Designing a minibinder for a MazF family protein

The binder covers a patch of strands and adjoining loops, where hydrophobic side chains and exposed backbone lie among lysines and arginines. The target is a MazF family transcriptional regulator from unclassified Nitrospira, possibly a single domain of it. Every structure and outcome here is a computer prediction, and nothing has been measured.

Target: MFQPCEVVLLPFPFSDLSSTKRRPALILRSLETYGDIVALAVTSRSGHPAGVPLESVDFELGSLPKLSWVRCDQLHTFDQSLILGRIGKLTPEAYRRVLKAVCSGLGCVGGS

Starting binder, 63 residues: MIVIFIKAEDWEEFLEKAFTILKSKGSGNYRAYYKDEDGEKYEAYLDKKGYLRSRVVKEPELQ

Co-folded model of the target and the binder:
């Protein structure tokens, strides 16, 4: 069972030319009733306005080989059967920073 | 230890190919290796928990 805060390899449809490329993704939620997960793209490209950096200290388990960013504005739903495998797991503190950025980008109010 | 050299466009593609190949090997001491166009060297392996571990390396373990 895949859990929130895990970083996994998922197929991300990006463009017509690279439709089958798998990329790192951060799991936000597992929807066991439907067998789906909600995930955010993880990229090694900097400069995204909604990017939250991930460094080695942000991983409780595993790591990425290069500095990367979670695209907090790139929410996607996938069948969990599409996950190729696990790369790592974020610390609770790093995961909380990501959640805060997601909520901010969605315009959530009432959470403090 | 057995080193497998992988052709990839970038380190993300390397991780994908490494995971697929290393899982197919089952038991054994296998490591995947990739050098990018700038000469930076990457190594990957499956740990005993099944996580794909990877890092930038200064020199390959075996040539």
């Amino acid at each position: 069972m895949f859990q929130p805060c895990e970083v996994v390899l998922l197929p991300f449809p990006f463009s017509d030319l690279s439709s089958t490329k798998r990329r790192p993704a951060l799991i936000l939620r597992s929807l066991e009733t439907y067998g789906d997960i909600v995930a955010l793209a993880v990229t090694s490209r900097s400069g995204h306005p909604a990017g939250v950096p991930l460094e080695s200290v942000d991983f409780e388990l595993g790591s990425l080989p290069k500095l990367s960013w979670v695209r907090c504005d790139q929410l996607h739903t996938f069948d969990q059967s599409l996950i190729l495998g696990r790369i790592g797991k974020l610390t609770p503190e790093a995961y909380r920073r990501v959640l805060k950025a997601v909520c901010s980008g969605l315009g959530c109010v009432g959470g403090s | 230890m057995i080193v497998i050299f992988i052709k990839a466009e970038d380190w993300e593609e390397f991780l994908e190919k490494a995971f697929t190949i290393l899982k197919s090997k089952g038991s054994g001491n296998y490591r995947a290796y990739y050098k990018d166009e700038d000469g930076e060297k990457y190594e990957a392996y499956l740990d005993k928990k099944g996580y794909l571990r990877s890092r930038v390396v200064k020199e390959p373990e075996l040539q």

At the start, the binder's first helix lies across target Leu9, Arg22, Pro24 and Leu84. Its fourth strand makes a backbone hydrogen bond with target Arg86 and runs past Gly62 and Pro65. Each trial mutates the running best, initially this design, and is compared with it. Mutations always refer to the binder.

1. What follows from E13D+E16D, which shortens two acidic side chains in the helix? The variant scores above the start and becomes the running best. Binder Asp16 keeps the salt bridge to target Arg22, while position 13 grazes target Arg23 instead of Lys21. Binder Asp10 loses its salt bridge to target Lys21, so the contacts do not explain the gain.

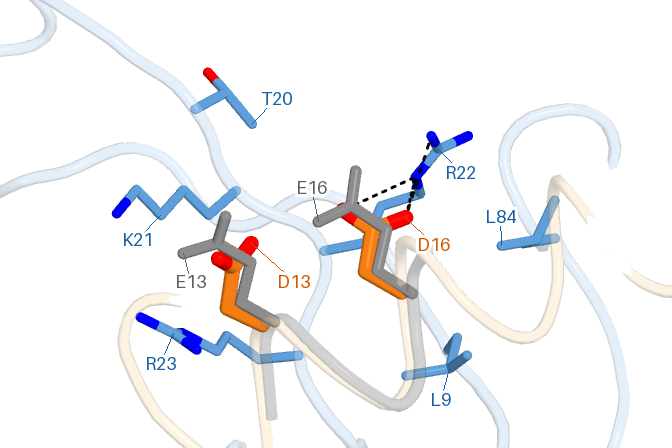
E16D and E13D near target Lys21, Arg22 and Arg23, with old side chains gray, new ones orange and target residues blue. Throughout, dashed lines are the polar contacts of just the one model drawn; some don't hold up in repeat predictions, and the text doesn't count them.

2. How does E9D+E12F+D16Y fare? It is predicted to bind more tightly and is carried forward. In the helix, Phe12 trades hydrogen bonds to target Ser44 for contact with Arg23, Pro24 and Val42 through Ser44. Binder Tyr16 gives up the Arg22 salt bridge but reaches target Leu9, Leu10 and Leu84 and hydrogen-bonds to the backbone. In the preceding loop, Asp10 takes over the target Lys21 salt bridge from position 9. Burying more surface may help, though neither ring is tested alone.

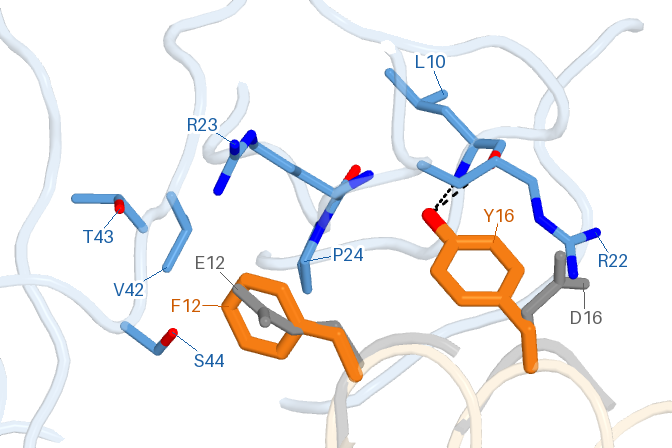
E12F and D16Y beside target Leu10, Arg22, Pro24 and Val42.

3. What about D9S+D13P+E40K? It ranks far worse, and no reliable bound structure emerges. In the running best, Asp13 pairs with target Arg22, and Glu40, on the third strand, with target Lys66. Proline could distort the helix and lysine could repel Lys66, but their effects cannot be separated from the loss of the loop's Asp9.

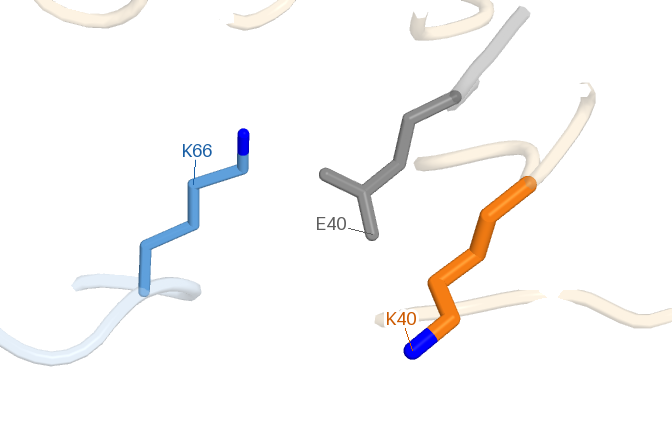
E40K beside target Lys66.

4. Does F19M+R53E change the standing? It scores about level and is not kept. In the helix, Met19 still touches target Leu9 and Gly85 but misses Leu84, which phenylalanine reached. On the fourth strand, Glu53 stays against target Gly62 and adds a hydrogen bond to Ser63. Neither the ring nor the positive charge appears essential.

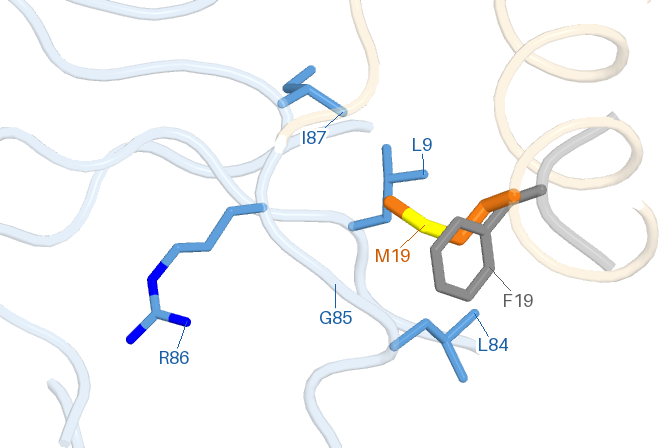
F19M near target Leu9, Leu84 and Gly85.

5. Where does F12A+Y16H land? It is inferior by the score and is dropped. Binder Ala12 only brushes target Arg22, leaving the surface that phenylalanine covered. His16 hydrogen-bonds to target Arg22 but loses tyrosine's backbone bonds to Leu10 and Arg23. Shrinking both side chains together plausibly costs too much contact.

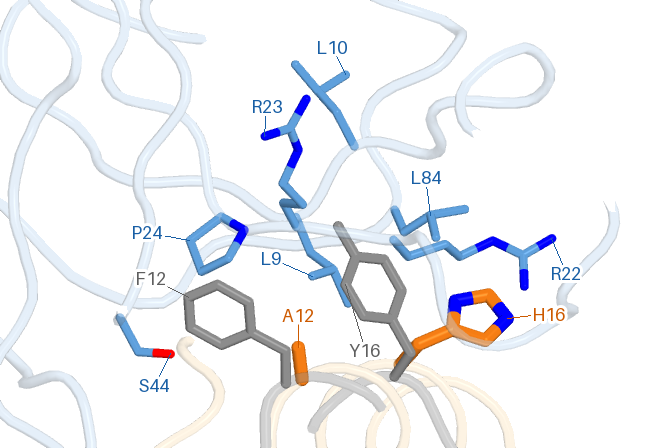
Y16H and F12A near target Leu10, Arg22 and Pro24.

6. What comes of W11F+Y16D+F19M+K23Q, all in the helix? It ranks better and becomes the running best. Phe11 keeps target Pro65 and Lys66 but releases Ser44 and Leu64. Asp16 exchanges tyrosine's broad contact for a salt bridge and a backbone hydrogen bond with target Arg22. Met19 covers the same residues as phenylalanine, and Gln23 hydrogen-bonds to the backbone of target Leu84, where lysine made no lasting contact. Binder Asp9 replaces Asp10 as the partner of target Lys21. The new polar contacts may contribute, but no mutation can take sole credit.

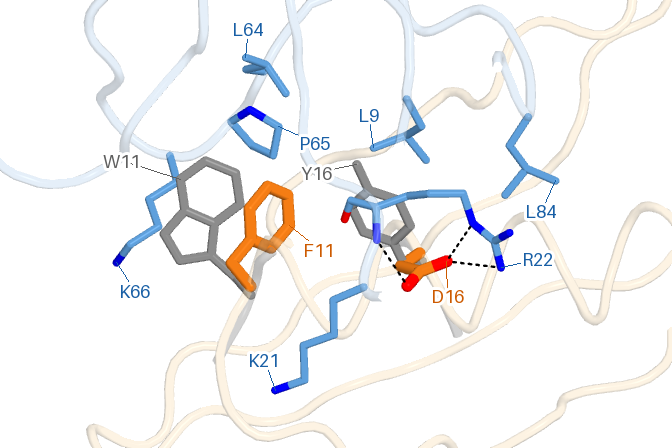
Y16D and W11F near target Arg22, Pro65 and Lys66.

7. How does F12N+D16W compare? It ranks about the same, so the running best stands. Of phenylalanine's target partners, Asn12 retains only Arg23. Binder Trp16 forfeits the salt bridge but spreads over target Leu9, Leu10, Pro11, Arg22 and Leu84. Added hydrophobic contact at position 16 may offset the loss at 12.

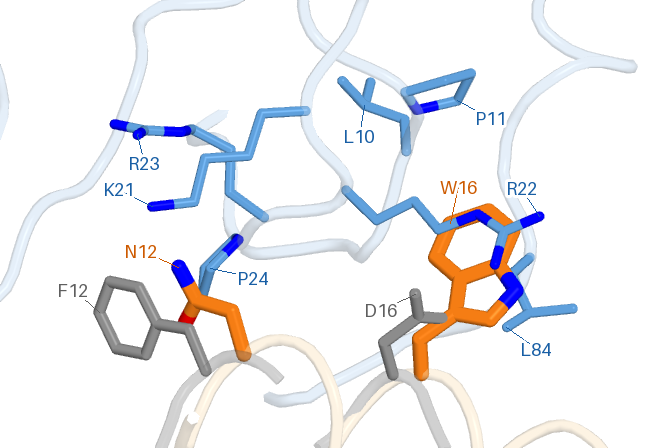
D16W and F12N near target Leu10, Pro11, Arg22 and Arg23.

8. What happens with L52K+R53T on the fourth strand? The variant is predicted to bind much more weakly and is discarded. Position 52 loses its backbone hydrogen bond to target Arg86, and binder Tyr51 loses its bond to target Glu6. Thr53 shifts from target Gly62 to Ser63 and Pro65. Lysine near this arginine-bearing edge may unsettle the strand pairing, although threonine could share the blame.

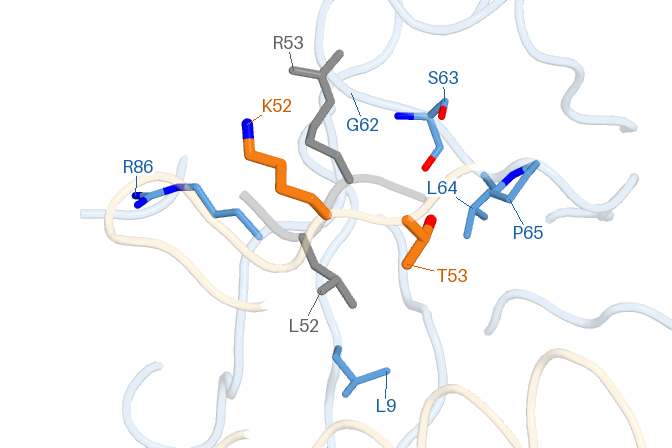
R53T and L52K near target Ser63, Pro65 and Arg86.

9. What is the effect of F12L+Q23M? It scores far below the running best and is set aside. Binder Leu12 holds only target Pro24 out of the patch phenylalanine covered. Met23 still rests against target Leu84, but its side chain cannot donate glutamine's hydrogen bond. Both losses may matter, with no new contact to compensate.

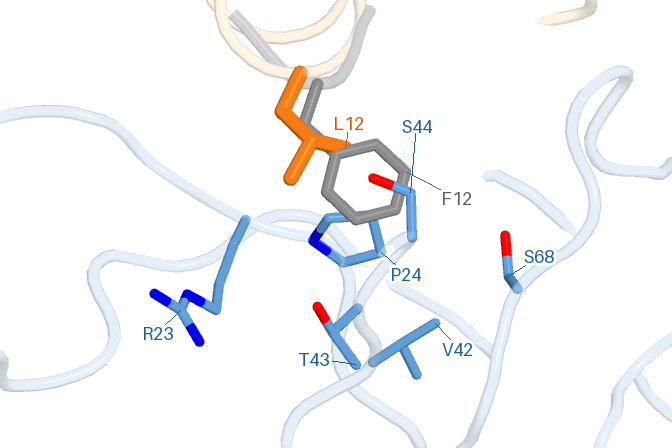
F12L beside target Arg23, Pro24, Val42 and Ser44.

10. How does T20E+K41W+R53N rank? It is essentially tied and is not adopted. In the helix, Glu20 merely skims target Arg22 and Leu84, as threonine did. Position 41, on the third strand, stays clear of the target, and Asn53 keeps arginine's contact with target Gly62. These positions seem to ask little of their side chains.

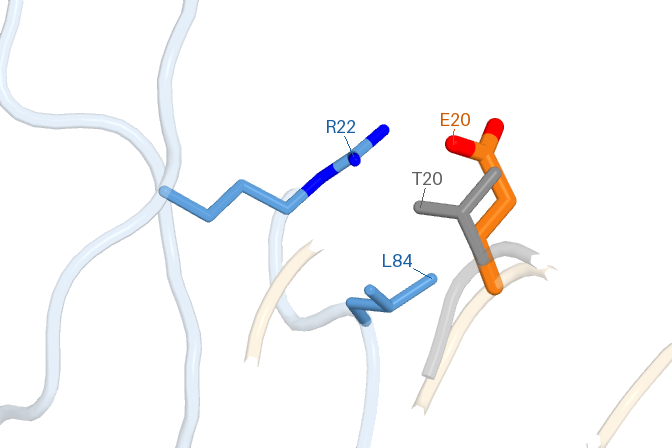
T20E near target Arg22 and Leu84.

11. And F12L+Q23N+L52E+S54Y? It is far inferior by the score and is dropped, with no trustworthy placement on the target. The mutations replace the helix residues facing target Pro24 and Leu84 and the strand residues facing Arg86 and Pro65. Disturbing helix and strand together may be too much, but new contacts cannot be read.

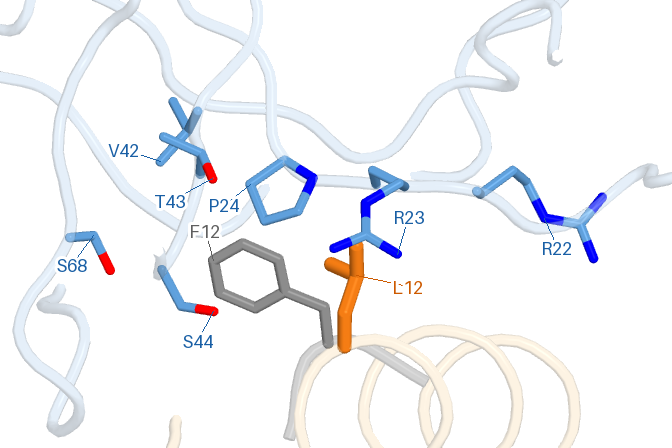
F12L near target Pro24 and Val42, with the variant laid onto the earlier design's pose.

12. Where does T20E+S24E+R53N leave the design? Its score is practically unchanged, and the running best stays. Glu20 and Asn53 behave as in trial 10, while Glu24 in the helix, like serine, finds no stable target partner. Extra negative charge seems to offer little here, even against a basic surface.

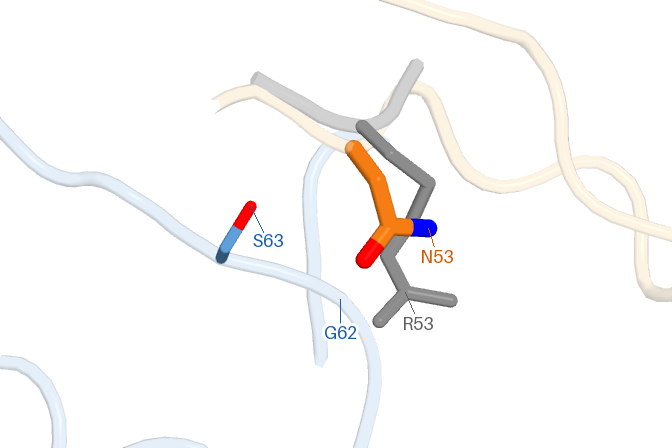
R53N beside target Gly62 and Ser63.

13. What does L15A+D16E+L52M+V56P do? It ranks much worse and is not kept. In the helix, Ala15 still touches target Leu9 with a smaller side chain, and Glu16 keeps the Arg22 salt bridge but loses the backbone hydrogen bond. On the strand, Met52 preserves the pairing with target Arg86, and Pro56 settles more closely against target Pro65. The contacts explain little of so large a drop; poorer packing within the binder is possible.

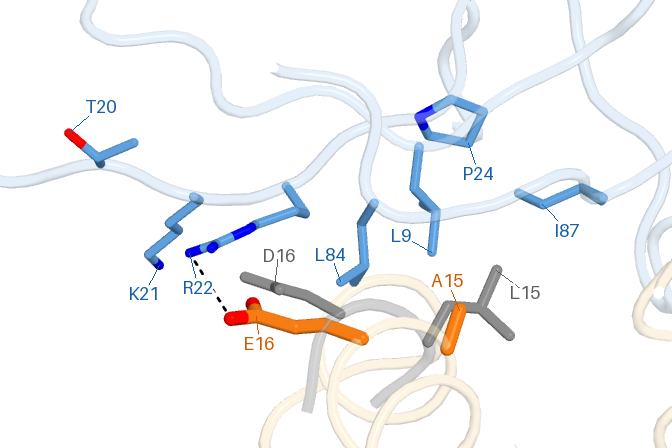
D16E and L15A near target Leu9, Arg22 and Pro24.

14. What does T20E+E61V bring? It scores on a par with the running best, which remains in place. Binder Glu20 now forms a salt bridge with target Arg22, while position 61, in the terminal loop, stays off the interface. Since binder Asp16 already pairs with that arginine, another acid may be redundant.

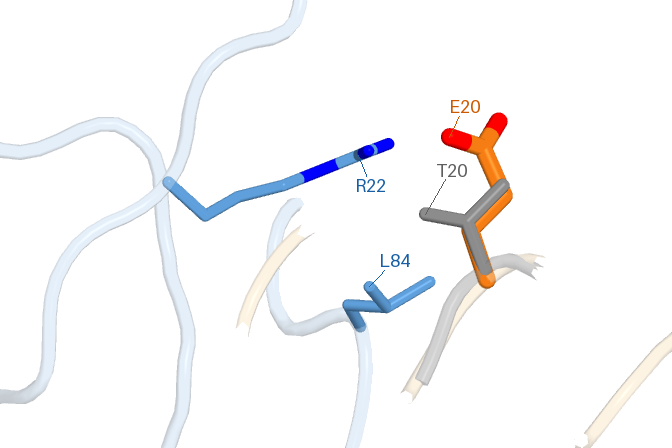
T20E beside target Arg22 and Leu84.

15. How does D10Y+D16W+M19H+R53S perform? It is predicted to bind far more weakly and is discarded. Tyr10 in the loop reaches target Lys21 and the Arg22 backbone, Trp16 repeats its contacts from trial 7, and Ser53 only grazes target Gly62 and Ser63. His19 keeps methionine's neighbors but puts a polar ring against target Leu9 and Leu84, which may be costly. Binder Asp9 also loses its salt bridge and Gln23 its hydrogen bond.

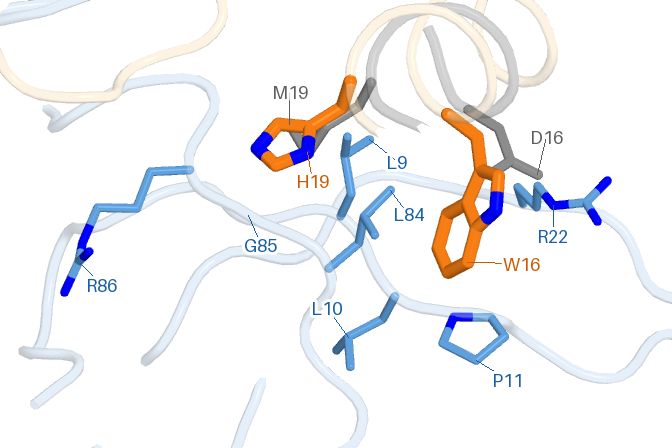
D16W and M19H near target Leu9, Pro11, Arg22 and Leu84.

16. What results from F12Y+L15I+D16N+Y42M? The variant scores well below the running best and is dropped. Tyr12 hydrogen-bonds to target Thr43, Ser44 and Ser68 but leaves Arg23 and Val42. Ile15 still meets target Leu9, neutral Asn16 loses the salt bridge and hydrogen bond to target Arg22, and position 42 on the third strand moves from target Pro65 to Lys66. Unlike tryptophan, asparagine offers no broad contact in place of the charge, which may contribute.

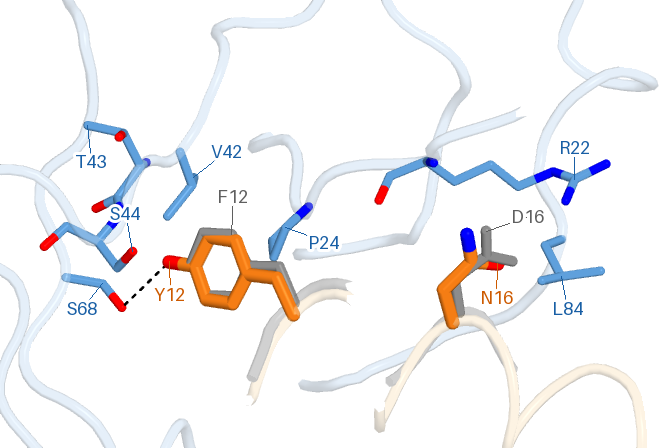
F12Y and D16N near target Arg22, Thr43, Ser44 and Ser68.

17. How does D10E+L15Q+R53Q turn out? It ranks worse and is not adopted. Glu10 loses aspartate's faint touch on target Arg23, and Gln53 only skims target Gly62 and Ser63. Gln15 sits loosely among target Leu9, Pro24, Leu64 and Ile87, where leucine lay against Leu9. A polar amide probably suits these hydrophobic surroundings poorly.

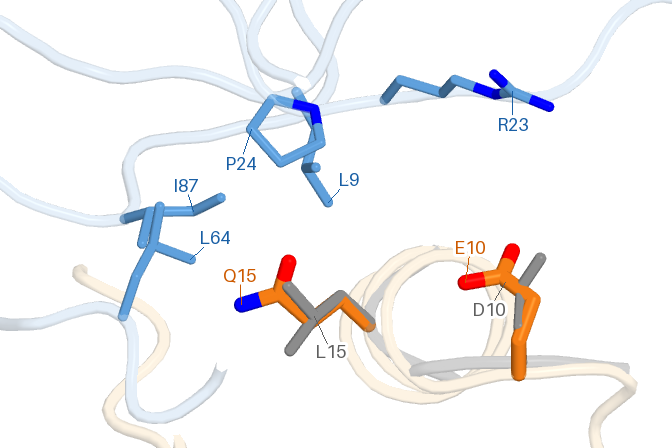
L15Q and D10E near target Leu9, Arg23, Leu64 and Ile87.

The best design overall comes from trial 6 and carries E9D+W11F+E12F+E13D+E16D+F19M+K23Q relative to the start. It ranks far better than the start, and its interface is predicted with confidence.

Final binder: MIVIFIKADDFFDFLDKAMTILQSKGSGNYRAYYKDEDGEKYEAYLDKKGYLRSRVVKEPELQ

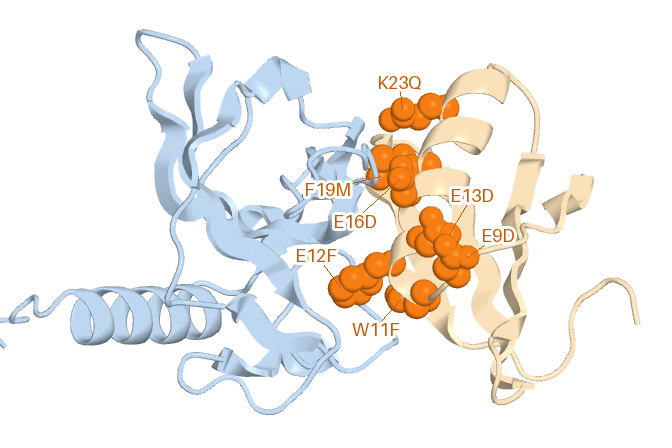
The final complex, with the target pale blue, the binder pale orange and side chains that differ from the start as orange spheres.

Because mutations came in groups, the preferences are inferences. In the binder's helix, the predictions favor phenylalanine at 12 over target Pro24 and Val42, leucine at 15 and methionine or phenylalanine at 19 against target Leu9, and an aromatic ring at 11 against target Pro65. Position 16 suits aspartate paired with target Arg22, though a large aromatic can serve, and tryptophan there may make up for a smaller residue at 12. The favored polar contacts also include binder Gln23 to the backbone of target Leu84 and an acid at 9 or 10 to target Lys21.

On the strand, the predictions favor keeping Leu52 with its backbone bond to target Arg86, beside Tyr51, which reaches target Glu6 and Ile87. Binder positions 20, 24, 41 and 61 look tolerant, and 53 accepts glutamate or asparagine. The predictions argue against polar residues at 15 or 19, charge at 52, proline in the helix, lysine facing target Lys66, and shrinking position 12 without adding contact elsewhere.